# Side-chain requirements of a minibinder against Legionella esterase TesA

The chosen site on TesA, an esterase from Legionella, poses a mixed chemical problem. Aromatic and aliphatic side chains lie among arginines, polar residues and glycines, spread over helices and loops. A binder has to cover the nonpolar surface while leaving the polar groups with partners or access to water. The starting design is a 66-residue minibinder with two helices joined by a loop. All structures and binding outcomes here come from computation, and none is measured.

Target sequence: MIAPLQAGTLLIVGDSLSAGYGLADQKNWVGLLEQKLKSYPGNWKTVNISTSGDTTINGLAKLPDALEKYKPGIVVIELGANDGLRGLSIEEMSKNLETMINLSRQSGAKVVLLATKLPPNYGQQFLSRFDQAYQDLAKKYQLVFVAMFLEGVAGHREYMQNDNIHPNQAAQGKIFDNVWPVIEPLLKSN

Starting binder sequence: QKKKKRRKQIKELIEIIKAQAKYIKKYAKKMEKKGGNDEDKKELKALLENLRYNIERLIKLLAKLN

Computed backbone of the complex, before any changes:
Amino acid sequence: MIAPLQAGTLLIVGDSLSAGYGLADQKNWVGLLEQKLKSYPGNWKTVNISTSGDTTINGLAKLPDALEKYKPGIVVIELGANDGLRGLSIEEMSKNLETMINLSRQSGAKVVLLATKLPPNYGQQFLSRFDQAYQDLAKKYQLVFVAMFLEGVAGHREYMQNDNIHPNQAAQGKIFDNVWPVIEPLLKSN
Amino acid sequence: QKKKKRRKQIKELIEIIKAQAKYIKKYAKKMEKKGGNDEDKKELKALLENLRYNIERLIKLLAKLN
């Protein structure tokens, strides 16, 4: 039987870094991904449920309904930075991420985990626990994983908005370049 | 061994509290200059609430040293 060509859905569950805080609509790295996907077989579309300020518990609260509604083939999780910046429990952050990973996989989706780094002044012990939580999950579930989502951007003032908190428009291409190499193979394996 | 583990927890929490205060300062400056949007106000409120919780945790840990 020749299966009909079905549109694939890539779901992004993130925070301000994926919601595009302070940027023109669809001009962030997710918008660049959407444009890139138009040139690929499978007619892939993005669904971005990212919200500025979201923690892992916020993303988890939204995920079950989004999985049912959109039935995505790929789920990209970009959460945890706010848990760390707010000094929340790393153990609870890890549990929430693990639940999101399991729900996504049980729905049939491939999971991509995007991690960030906390500012160094949070202390080496906390930073190490934060980083290790992502590494442990990526290893446990053999996830498609980007350990430094903001590589080439974080710590570079020229890529930050005037608030020195959020990446600017010029940063979005670099962020896209950090993510695209792990996304592209997943599109071809369909 | 409990005393050493508790001292490590206290040191870690102090570093977190210091970092949170510095990060909160960034939002406070933003609010002062431009008034901040509703998202910024929600973020600042959440940061302050979480700082308060961490201060309470520190108080409890320090009480156990006596």

Each trial mutates the incumbent, the best design so far, and is judged against it.

## Trial 1: Tyr23Phe

Tyr23Phe ranks far worse than the starting design, which remains the incumbent. Binder Tyr23, on helix 1, rests against target Leu85, whereas the variant cannot be placed reliably on the target. The mutation removes only a hydroxyl group, and the contacts do not explain so large an effect.

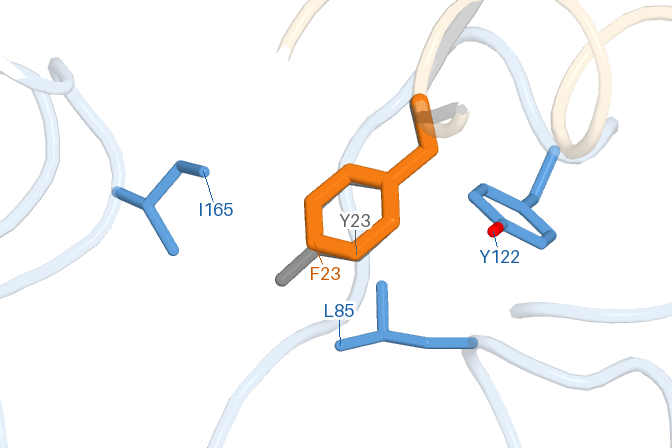
Tyr23Phe is shown with the old side chain in gray, the new one in orange, and target Leu85, Tyr122 and Ile165 in blue. The close-ups each come from a single predicted structure, whose polar contacts are dashed; only those that persist from model to model count as bonds in the text.

## Trial 2: Tyr27Ile

Tyr27Ile is expected to reduce affinity sharply and is discarded. The helix 1 tyrosine lies against target Ile165, and with isoleucine no dependable binding geometry emerges. A shorter, branched side chain may be unable to replace the broad face of the ring.

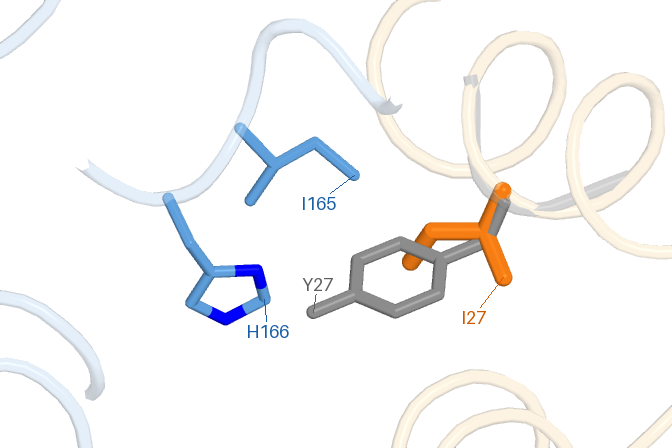
Tyr27Ile is overlaid on the earlier design's pose, beside target Ile165 and His166.

## Trial 3: Glu15Ala

With Glu15Ala the design ranks far worse, so the incumbent stands. Binder Glu15, on helix 1, lies against target Gly123, while alanine only grazes target Asn121 and Tyr122. The glutamate has no salt bridge to the target, which suggests that part of its value lies in its reach.

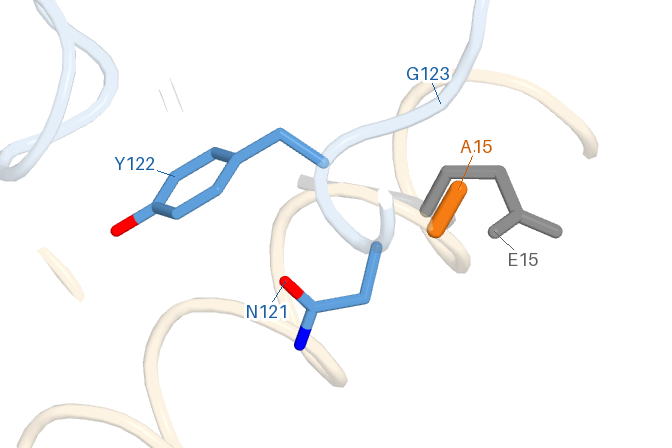
Glu15Ala appears with target Asn121, Tyr122 and Gly123.

## Trial 4: Ile16Val

Ile16Val is expected to enhance affinity, and the variant becomes the incumbent. Both side chains meet target Phe126 from helix 1, so the hydrophobic contact survives the loss of one carbon. Binder Lys8 also gains a backbone hydrogen bond to target Gln125. The smaller residue may let this end of the helix settle more favorably against the target.

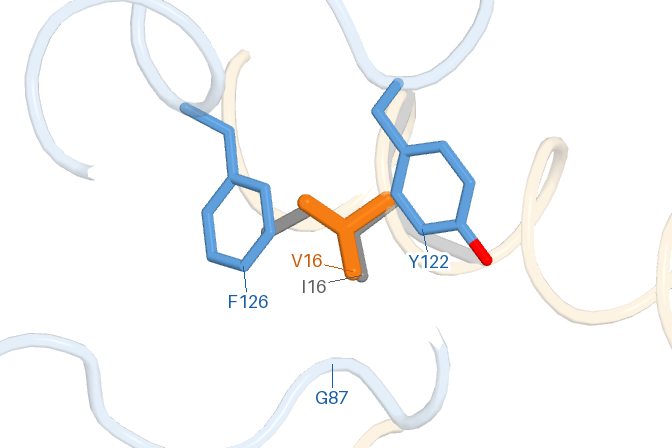
Ile16Val is shown among target Gly87, Tyr122 and Phe126.

## Trial 5: Glu39Asp and Ala46Lys

Together, Glu39Asp and Ala46Lys rank far worse, and neither is kept. On helix 2 of the incumbent, Glu39 contacts target Tyr21 and Ala46 lightly brushes target Arg86. The double mutant's placement is uncertain. Aspartate may fall short of the tyrosine, or lysine may repel the arginine, but the trial cannot separate these effects.

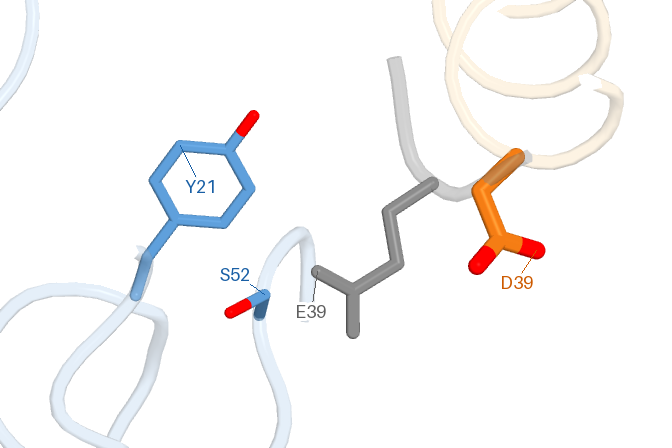
Glu39Asp is superimposed on the earlier design's pose, near target Tyr21 and Ser52.

## Trial 6: Glu12Ala

Glu12Ala is expected to reduce affinity greatly, leaving the incumbent unchanged. From helix 1, binder Glu12 forms a salt bridge with target Arg129, hydrogen-bonds to target Gln125, and lies against both and the neighboring Phe126. Alanine can make neither polar interaction, and the variant has no reliable bound arrangement. The glutamate probably anchors this end of the interface.

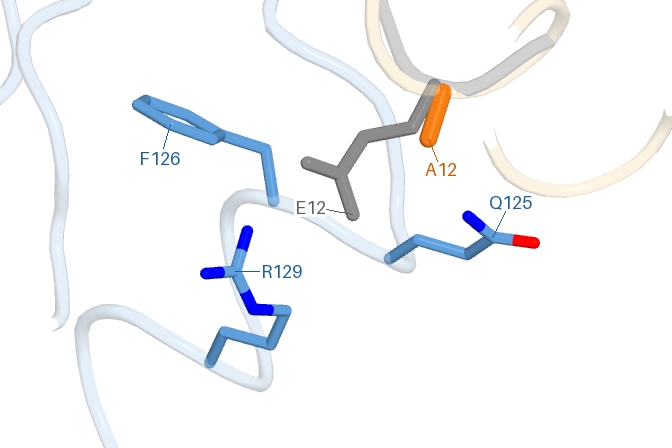
Glu12Ala is overlaid on the earlier design's pose, with target Gln125, Phe126 and Arg129.

## Trial 7: Ala19Gly and Gln20Met

The pair Ala19Gly and Gln20Met ranks better, and both helix 1 mutations enter the incumbent. Binder Ala19 sits against target Asn121 and Tyr122, which glycine only skims. Binder Gln20 contacts target Arg86 and hydrogen-bonds to its backbone. Methionine gives up that bond, keeps the contact and also reaches target Tyr122.

On helix 2, binder Asp40 gains packing against target Tyr21, as does binder Ala46 against target Arg86. A flexible nonpolar chain plausibly suits the space between an aromatic ring and the aliphatic stem of an arginine, and glycine may make room for it. Neither mutation can be credited alone.

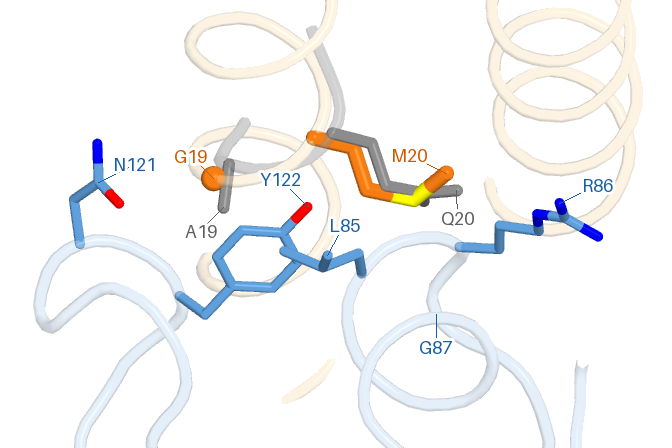
Gln20Met and Ala19Gly appear with target Leu85, Arg86, Gly87, Asn121 and Tyr122.

## Trial 8: Met20Val

Met20Val ranks far worse, so methionine stays. Valine still touches target Arg86 but loses target Tyr122. Nonpolar character alone therefore seems insufficient at binder position 20, where length appears to matter. Valine's lower helix propensity may add to the cost.

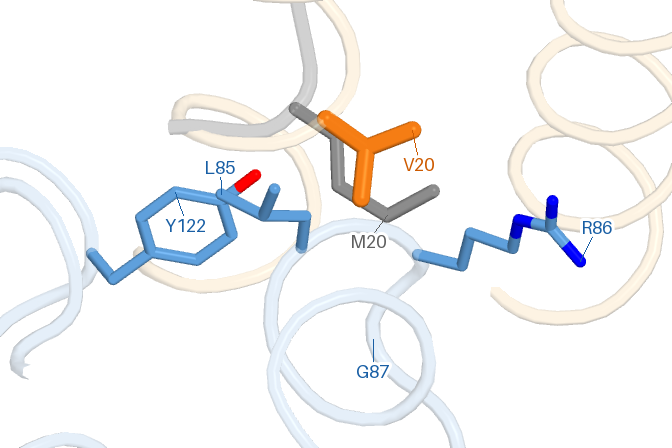
Met20Val is shown with target Leu85, Arg86, Gly87 and Tyr122.

## Trial 9: Glu15Trp and Glu39Gln

Combining Glu15Trp with Glu39Gln is expected to reduce affinity substantially, and both are dropped. In the incumbent, Glu15 lies against target Gly123, while Glu39 makes only glancing contact with target Tyr21 and Ser52. The variant yields no trustworthy complex. The bulky indole may crowd the target around Gly123, although the loss of either negative charge could also contribute.

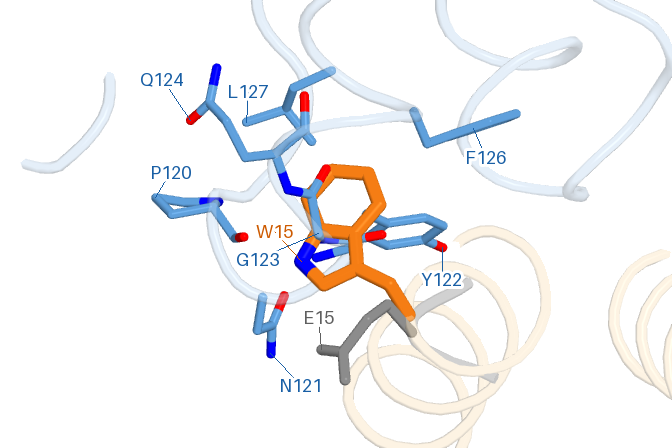
Glu15Trp is laid onto the earlier design's pose, among target residues including Asn121, Tyr122, Gly123 and Phe126.

## Trial 10: Gly19Glu

Gly19Glu ranks far worse and is not carried forward. Binder Gly19 just reaches target Asn121 and Tyr122, and with glutamate the binding mode becomes uncertain. Because alanine and glycine both fit here, a likely explanation is that a long, charged side chain has too little room.

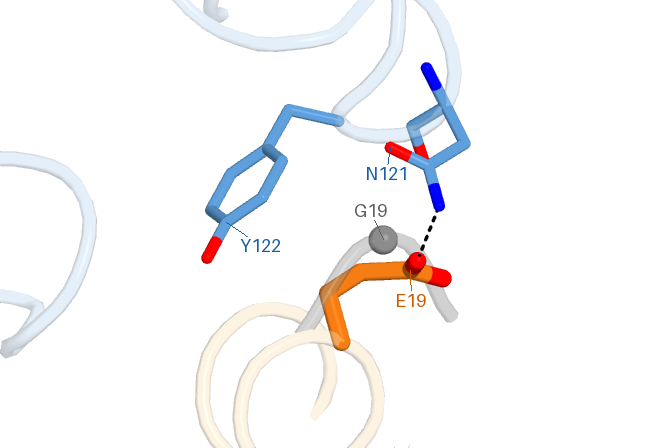
Gly19Glu appears beside target Asn121 and Tyr122.

## Trial 11: Asn50Ala

Asn50Ala is expected to enhance affinity and joins the incumbent. The helix 2 asparagine contacts target Arg86 and Leu88, whereas alanine retains only Arg86. One turn along the helix, binder Asn54 gains a hydrogen bond to the backbone of target Arg86. The small, helix-favoring alanine may allow an approach that outweighs the lost leucine contact.

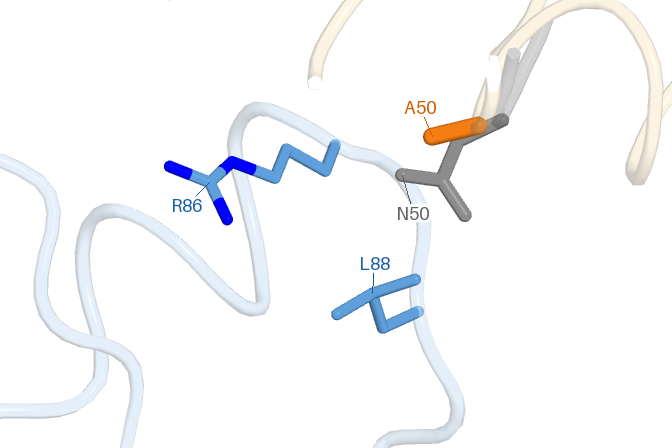
Asn50Ala is shown with target Arg86 and Leu88.

## Trial 12: Tyr23Phe

Applied to the current incumbent, Tyr23Phe ranks about the same and is not adopted. Either ring lies against target Leu85 and Ile165, so the hydroxyl appears dispensable in this setting. The same mutation ranks far worse in trial 1, which shows that its effect depends on the rest of the binder. The intervening mutations may make the interface more tolerant.

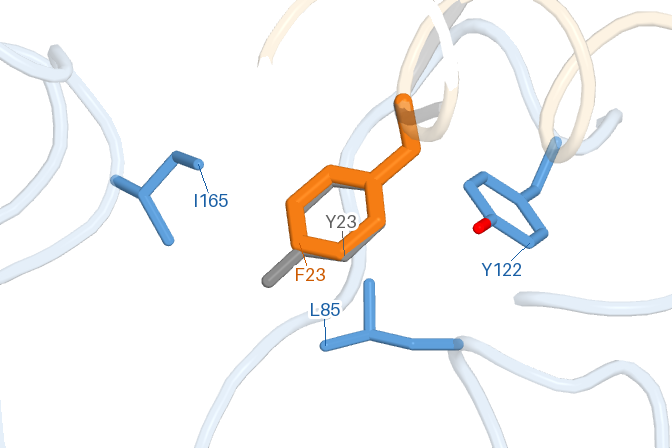
Tyr23Phe appears with target Leu85, Tyr122 and Ile165.

## Trial 13: Asp40Leu

Asp40Leu is expected to reduce affinity, and aspartate is retained. Binder Asp40, near the start of helix 2, hydrogen-bonds to target Tyr21. Leucine makes no persistent contact with the target, and Asn37 in the binder's loop also loses its hydrogen bond to that tyrosine. A nonpolar side chain apparently disrupts a small polar network.

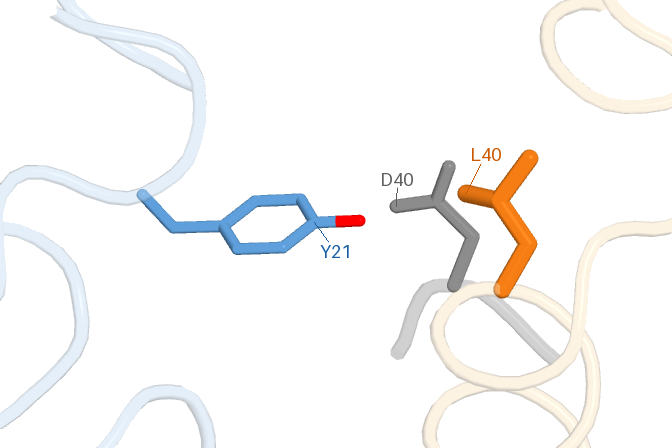
Asp40Leu is shown beside target Tyr21.

## Trial 14: Tyr23Phe and Lys64Met

Tyr23Phe with Lys64Met leaves predicted affinity essentially unchanged, and the incumbent stands. Phenylalanine again preserves the contacts with target Leu85 and Ile165. Binder position 64, near the end of helix 2, does not consistently meet the target as either lysine or methionine. Read alongside trial 12, this suggests that Lys64Met has little effect.

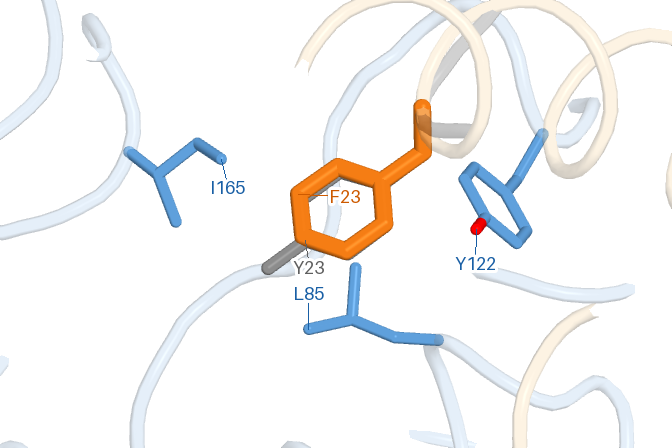
Tyr23Phe is drawn among target Leu85, Tyr122 and Ile165.

## Trial 15: Asp40Asn

Asp40Asn ranks worse and is discarded. Asparagine keeps the hydrogen bond to target Tyr21, binder Lys30 gains packing against that ring, and binder Glu39 gains a hydrogen bond to target Ser52. However, the bond from binder Asn37 to target Tyr21 disappears, as it does with leucine. This shared loss suggests that the carboxylate helps organize the network, and that the new contacts do not compensate.

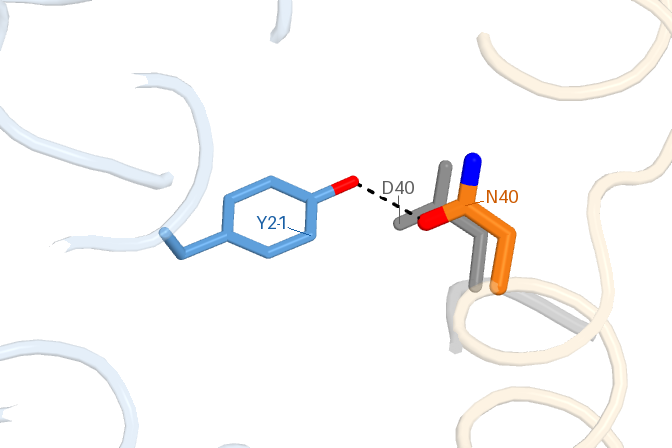
Asp40Asn appears beside target Tyr21.

## The resulting design: Ile16Val, Ala19Gly, Gln20Met and Asn50Ala

The best design overall is the incumbent from trial 11, carrying Ile16Val, Ala19Gly, Gln20Met and Asn50Ala. It ranks far better than the starting design, and its interface is predicted with confidence.

Final binder sequence: QKKKKRRKQIKELIEVIKGMAKYIKKYAKKMEKKGGNDEDKKELKALLEALRYNIERLIKLLAKLN

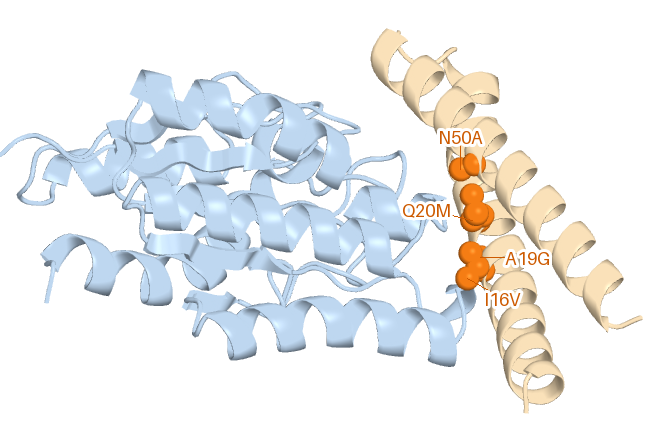
The whole final complex shows the target in pale blue and the binder in pale orange, with side chains that differ from the start as orange spheres.

## What TesA wants from a binder

On binder helix 1, the predictions favor a glutamate at position 12 to pair with target Arg129, and another at 15 to reach target Gly123. Position 16 prefers valine to isoleucine against target Phe126. Glycine at 19 is favored together with a long, flexible methionine at 20, which spans target Arg86 and Tyr122. Aromatic rings at 23 and 27 cover target Leu85 and Ile165, with tyrosine the safer choice at 23.

On binder helix 2, the predictions favor aspartate at 40, which joins binder Lys30 and Asn37 in hydrogen-bonding to target Tyr21, and a small alanine at 50 against target Arg86. The modelled interface also includes salt bridges from binder Lys30 to target Asp163 and from binder Glu43 to target Arg86. Binder Leu47 rests against that arginine, and binder Lys26 and Asn54 hydrogen-bond to the target backbone, although no trial tests these supporting positions.

The predictions disfavor shortening binder residues 12, 15 or 20, replacing the ring at 27 with isoleucine, placing glutamate at 19, and removing the charge at 40. They also disfavor Glu39Asp with Ala46Lys, and Glu15Trp with Glu39Gln, each judged only as a pair. Overall, they favor compact side chains where the helices appear to approach the target closely, and long or charged ones where a specific partner lies within reach.